The target is a DUF2577 domain-containing protein, with the sequence: MSELVGVIQQIVQNTIQAMKLSDKATGTVESVAPLRIKVDDSMQSIPESALILTDTVKERIVPVQNGEGTVIIREGLKPGDKVLMMRVQRGYQYIILSKIT

The starting design is a 92-residue minibinder, with the sequence: SNLQKLKERLERLSRNYLKDIRDELEKKKDKISPEKYKKYQDALNQIEAKLEEVFEIAKKIASFEGVLEAIQKASKAVDEMDDIMVNLKAVN

In silico complex, binder last:
């Protein structure tokens, strides 16, 4: 149910922004195969090996039990999506906390 | 505040969704095995307990680690609810 995930993402965004954390960052998805995210207002592009995704931004697909096909429960990241991130391990890795809407 | 309103919306939507899933389970009771009915009932009770924990965490978030914990638990609970509802809806 995408409405619940959207509310979770909004709570994350508001909570993190209220904390005024110095390691907070935003980015824009450059590509998804491979996943690359550009840090906003920077020339830095973060490769997939340096990204840690939370479940809120991962694609989730569930097969239909008594039929053919699948149901997409949650769409993954797409080029152009904005994301809220946290720099960790002195900038060697980034945790992707949520999409920004 | 906006954050408090969002937390209240999360609680309301979560509880309403759980109720909708419990209603669907009862509607399908005679069309699934008693063993499967019990498993769904137990799963929904466990999900409810996890959601109540998330609501308490959300009230007290004061750290980055708290935010990560809330995201992980809430997302997992939503995924489990969606899995159950998709499977129940597929029962004729």
């Amino acid at each position: 149910m995408s409405e619940l995930v959207g509310v979770i993402q909004q709570i994350v965004q508001n909570t993190i922004q209220a904390m005024k954390l110095s390691d907070k960052a935003t980015g824009t998805v450059e590509s998804v195969a491979p996943l690359r995210i550009k840090v906003d207002d920077s020339m830095q592009s973060i490769p997939e090996s340096a990204l840690i995704l939370t479940d809120t931004v991962k694609e989730r697909i569930v097969p239909v039990q008594n039929g053919e096909g699948t149901v997409i429960i949650r769409e993954g990241l797409k080029p152009g999506d904005k994301v809220l991130m946290m720099r960790v391990q002195r900038g060697y890795q980034y945790i992707i906390l949520s999409k920004i809407t | 505040s906006n954050l408090q309103k969002l937390k209240e919306r999360l609680e309301r939507l979560s509880r309403n969704y759980l109720k909708d899933i419990r209603d669907e389970l009862e509607k399908k009771k005679d069309k699934i095995s008693p063993e499967k009915y019990k498993k769904y009932q137990d799963a929904l009770n466990q999900i409810e307990a996890k959601l109540e924990e998330v609501f308490e965490i959300a009230k007290k978030i004061a750290s980055f680690e708290g935010v990560l914990e809330a995201i992980q638990k809430a997302s997992k609970a939503v995924d489990e609810m969606d899995d159950i509802m998709v499977n129940l809806k597929a029962v004729n």

The site on the target includes a largely hydrophobic helical surface formed by L4, V7, I8, I11, V12, I16 and M19. Strand residues M86, I95 and L97 and loop residues T54 and T56 extend it, while E3, D55, R60 and R74 supply charge. All structures and outcomes here are computed rather than measured, with each mutation's effect inferred from how the predicted interface is rated. Mutations are always in the binder, and each variant is compared with the parent sequence, the best design up to that point.

The first variant combines I71Y and D79L in helix 3. The starting design cannot be placed reliably on the target, so none of its residues has assignable contacts. The variant ranks worse and is also left unplaced, giving no structural explanation.

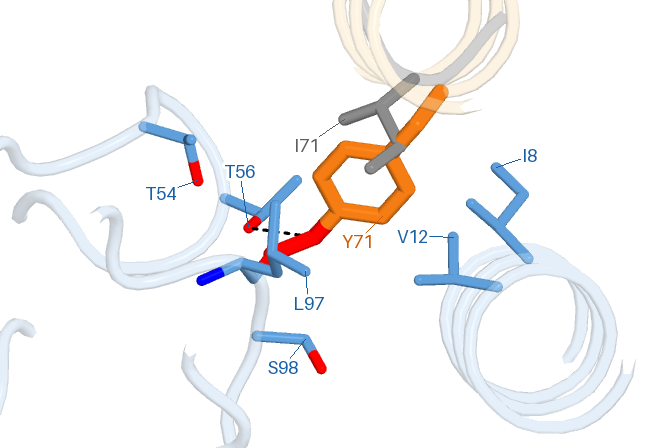
I71Y, with the old side chain in gray, the new one in orange, and target residues including V12, T56 and L97 in blue. These views use one predicted model apiece and draw its polar contacts as dashes; only those that persist from model to model count as bonds in the text.

I71Y is next paired with L6Y in helix 1, replacing two aliphatic side chains with phenolic rings. Predicted binding is weaker, and the placement stays uncertain. Tyrosine 71 is common to both losses, but neither isolates it.

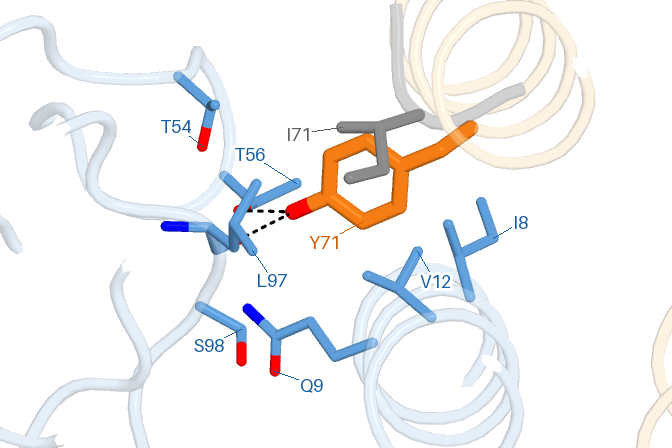
I71Y with target residues I8, Q9, V12, T56 and L97.

Another variant joins L6I to S63G, which removes a loop side chain. It ranks worse, with no dependable contacts to show whether branching in the helix or flexibility in the loop is responsible.

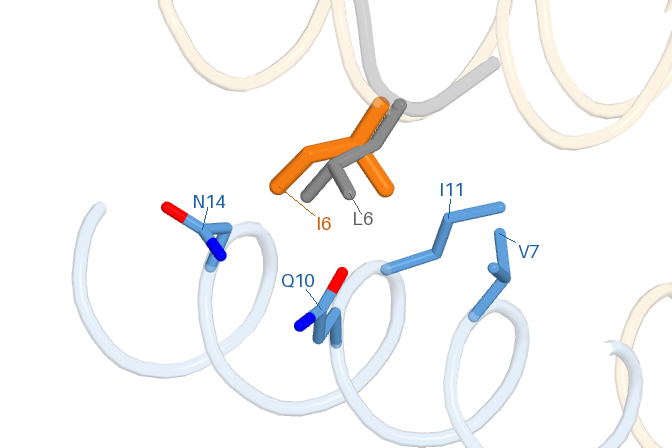
L6I with target residues V7, Q10, I11 and N14.

S63F alone replaces the small, polar loop residue with an aromatic ring. Predicted binding weakens, and the binder's position remains unresolved.

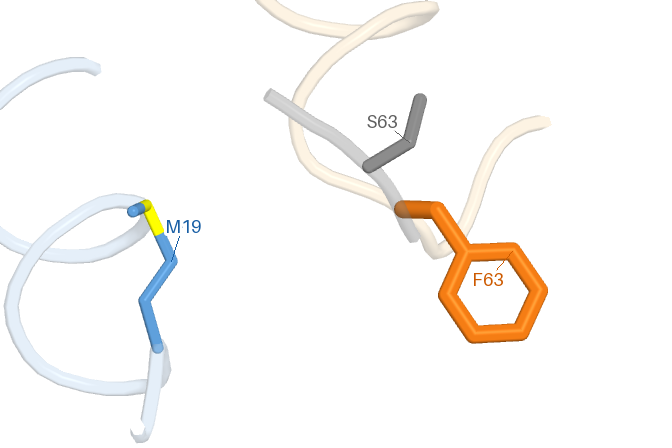
S63F with target residue M19.

S63Y puts a hydroxyl-bearing ring in the same place. This also ranks worse, without a defined interface. Bulk alone is a doubtful explanation, since the variant containing glycine loses as well.

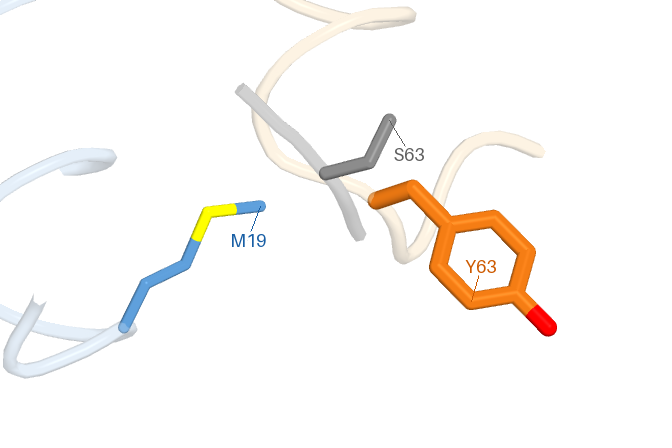
S63Y with target residue M19.

In helix 3, V67I and I71A enlarge one hydrophobic side chain and shorten another a turn away. The ranking is about the same, no reliable arrangement emerges, and the parent sequence is retained.

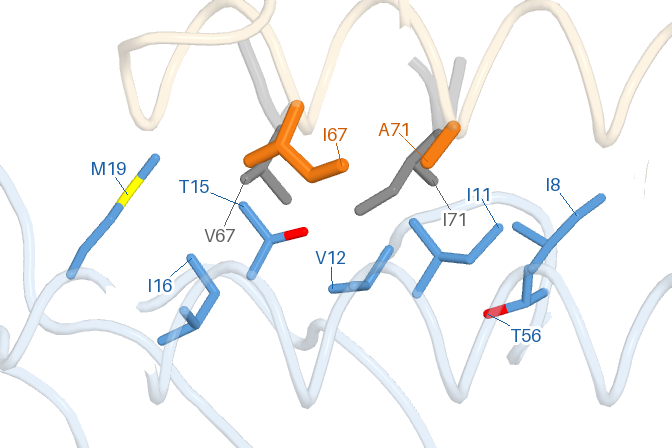
V67I and I71A with target residues V12, I16, M19 and T56.

L13F adds a ring to helix 1, while D79S removes a charge from helix 3. Together they give weaker predicted binding, for reasons the uncertain structure cannot reveal.

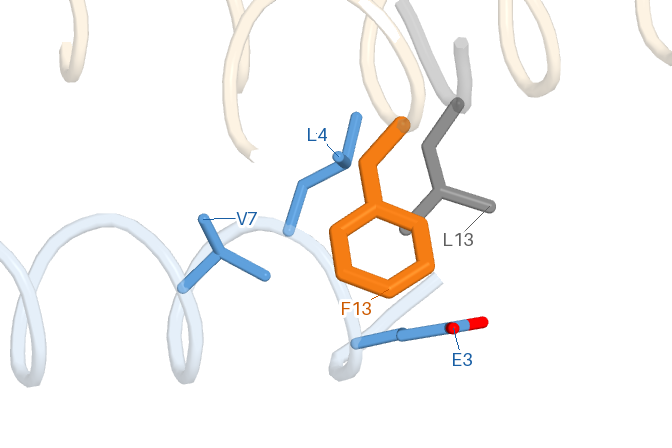
L13F with target residues E3, L4 and V7.

D82M exchanges a helix 3 carboxylate for a flexible, nonpolar side chain. The variant ranks about level with the parent sequence and is not kept. Binder M82 does lie against target M1 and I73, so identifiable contacts need not bring an advantage.

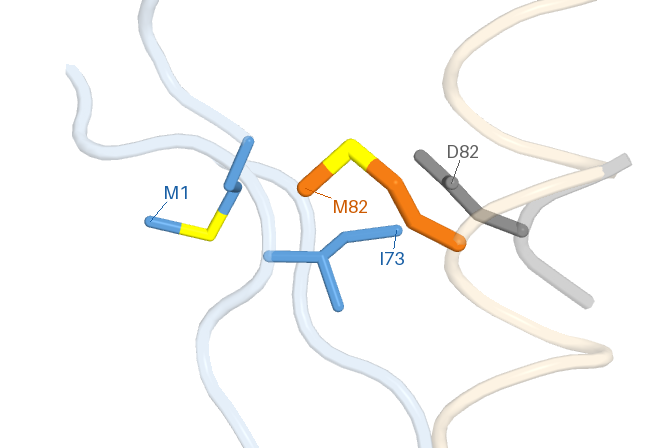
D82M with target residues M1 and I73.

D79Y substitutes a ring for another helix 3 aspartate. It ranks worse and has no trustworthy placement. Variants with leucine, serine and tyrosine here all lose, suggesting that the acid is useful, although only tyrosine is tested alone.

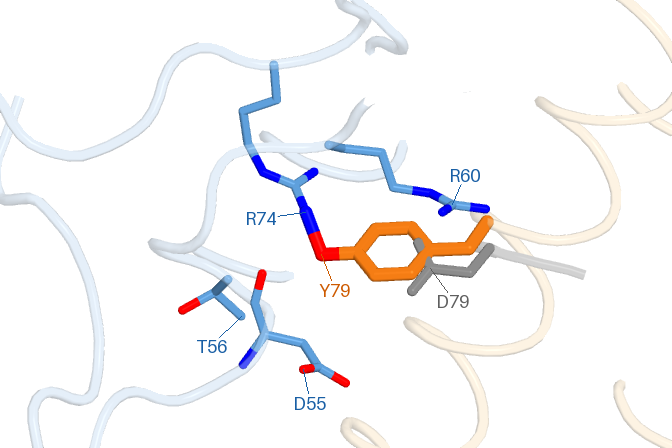
D79Y with target residues D55, T56, R60 and R74.

S14D introduces a negative charge into helix 1. Predicted binding is weaker, and no reliable contacts are available to explain why.

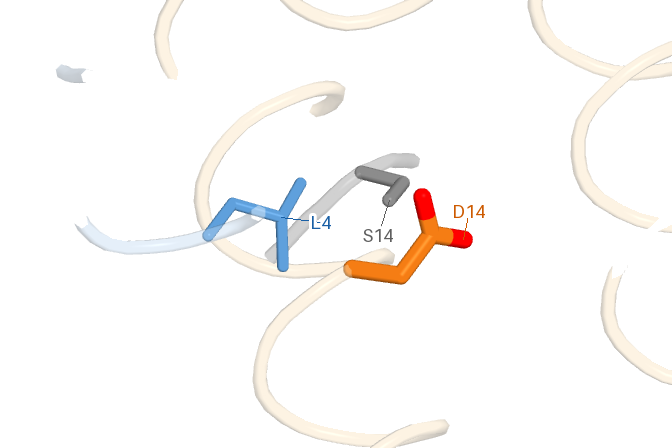
S14D with target residue L4.

L68I moves a side-chain branch closer to the backbone of helix 3. The variant ranks worse and remains unplaced. Isoleucine's lower helix propensity is one possible cause.

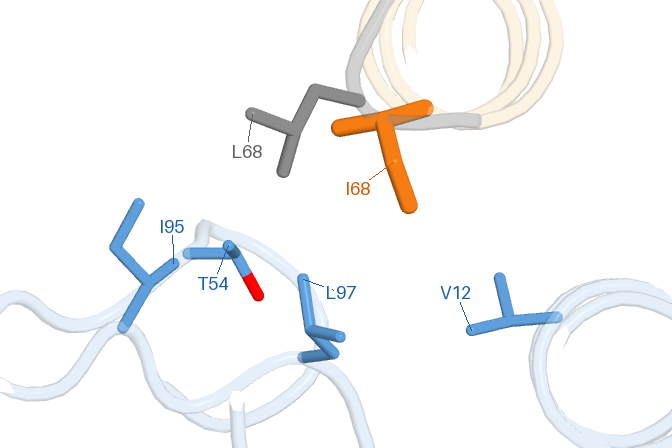
L68I with target residues V12, T54, I95 and L97.

R9Y replaces a positive charge in helix 1 with a ring, and D83E lengthens an acid in helix 3. The modelled interface improves, and this variant becomes the parent sequence. Binder Y9 hydrogen-bonds to target E3 and rests against V7, while binder E83 forms a salt bridge with target R60 and contacts V62. Both helices now pair polar interactions with nonpolar packing, which may help orient the binder, but this comparison cannot divide the credit.

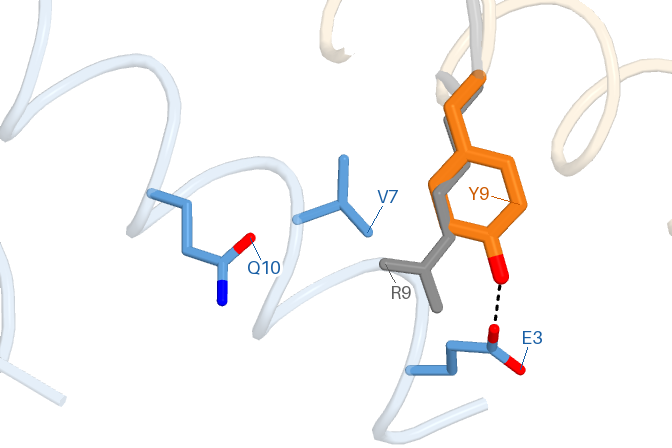
R9Y with target residues E3, V7 and Q10.

I71R changes an isoleucine that now sits among target V12, T56 and L97. Predicted binding is far weaker, and the binder loses its defined placement. A long, charged side chain probably cannot be accommodated in this largely nonpolar patch.

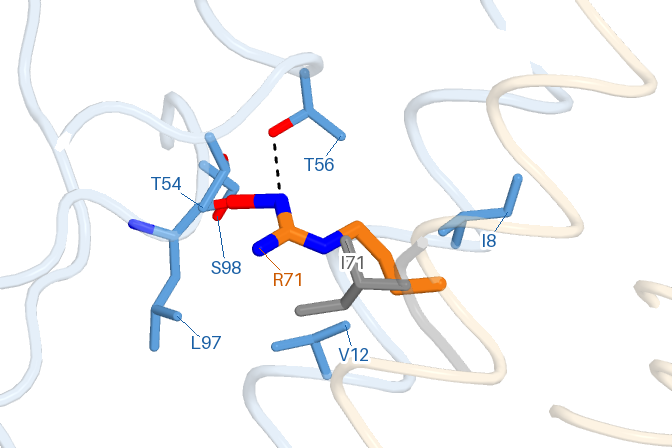
I71R with target residues V12, T54, T56 and L97.

A70F enlarges the neighbouring alanine, which has no consistent contact with the target. The variant ranks far better and is adopted as the parent sequence. Binder F70 lies across target I8, I11 and V12, and binder I71 gains a contact with target T54. The ring probably covers a hydrophobic surface beyond alanine's reach, seating helix 3 more closely.

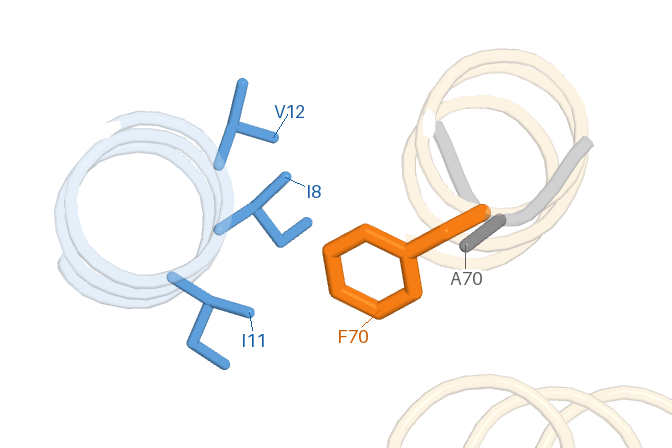
A70F with target residues I8, I11 and V12.

A74G removes a helix 3 methyl group that touches target I8. Predicted binding is essentially unchanged, and alanine is retained. Glycine only grazes I8, suggesting that this small contact is dispensable, perhaps because binder F70 also covers that residue.

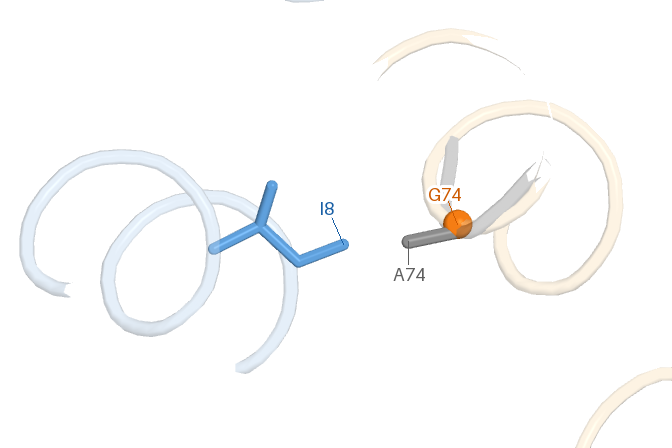
A74G with target residue I8.

Y9R restores the original arginine where tyrosine hydrogen-bonds to target E3 and contacts V7. The ranking hardly moves, so the parent sequence keeps tyrosine. Arginine forms a salt bridge with E3 and still lies against V7, apparently doing an equivalent job. This hints that D83E mattered in the earlier gain, although F70 could now mask a difference at position 9.

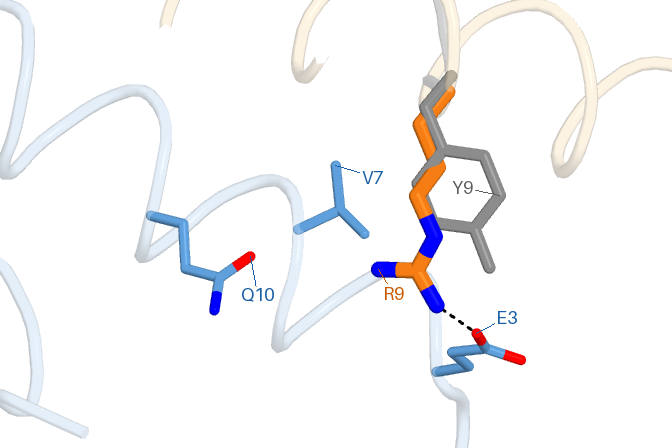
Y9R with target residues E3, V7 and Q10.

L68M and I71A alter a leucine that contacts target I95 and an isoleucine that contacts target V12, T54, T56 and L97. The modelled interface deteriorates sharply. Binder M68 reaches target T54 and I95, and binder V67 gains target T15, but A71 only brushes target V12 and T56. Lost packing at position 71 is a plausible cause, though it is not isolated. The earlier variant containing I71A was neutral, perhaps because there was then no defined interface to disrupt.

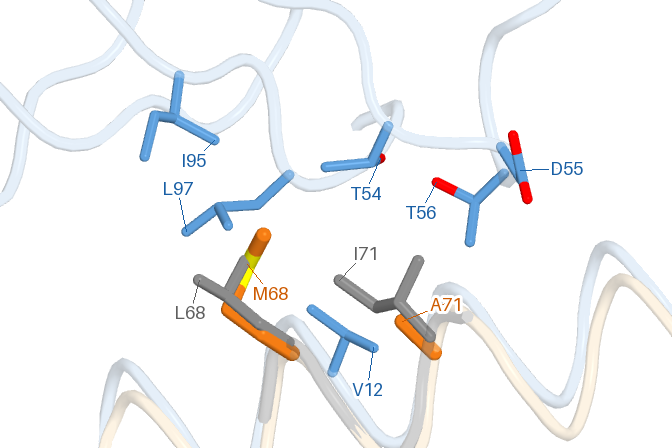
L68M and I71A with target residues V12, T54, T56, I95 and L97.

F64I shrinks a helix 3 residue lying against target M86, I95 and L97, while L68N makes another partner of I95 polar. Predicted binding is much weaker. Binder I64 keeps M86 and L97 but loses I95, binder N68 scarcely reaches target T54, and binder V67 parts from target M19. Uncovering this hydrophobic surface probably explains the loss, to which either mutation may contribute.

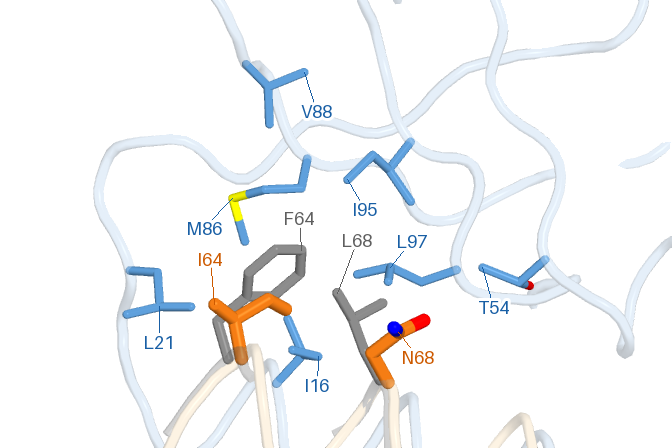
F64I and L68N with target residues T54, M86, I95 and L97.

The best design overall carries R9Y, A70F and D83E. It ranks far better than the start and has a confidently predicted interface. Its sequence is: SNLQKLKEYLERLSRNYLKDIRDELEKKKDKISPEKYKKYQDALNQIEAKLEEVFEIAKKIASFEGVLEFIQKASKAVDEMDEIMVNLKAVN

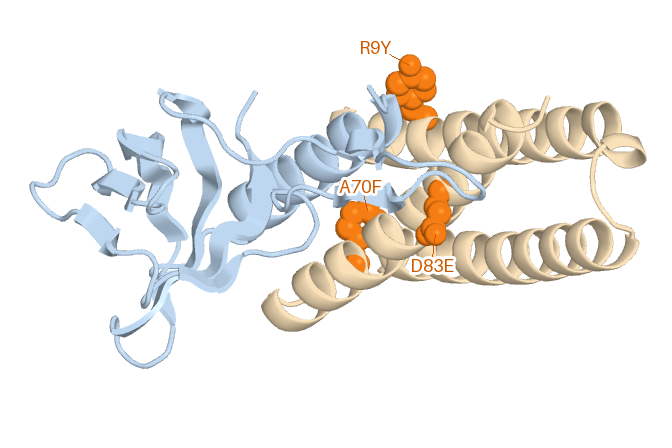
The final complex, with the target in pale blue, the binder in pale orange, and the side chains changed by R9Y, A70F and D83E as orange spheres.

Against this target, the predictions favor a well-filled hydrophobic face on binder helix 3. The clearest gain comes from phenylalanine at position 70, against target I8, I11 and V12. Beside it, they favor isoleucine at 71, with F64 and L68 covering the surface around target I95. Binder helix 1 adds nonpolar contacts along the target helix through L6, L10 and L13. Position 9 accepts either tyrosine or arginine as a partner for target E3 and V7, and position 74 tolerates alanine or glycine.

Near the target's arginines, the predictions favor acids. In the final model, binder D79 forms salt bridges with target R60 and R74, which may explain the losses on replacing it, whereas binder E83 retains its contact with target V62 but not its earlier salt bridge. The changes to avoid most are arginine at 71 and combinations that shrink the side chains or add polarity across positions 64, 68 and 71. Replacing D79, placing an aromatic ring at 63, S14D and L68I are also disfavored, although that evidence comes from designs with uncertain placement.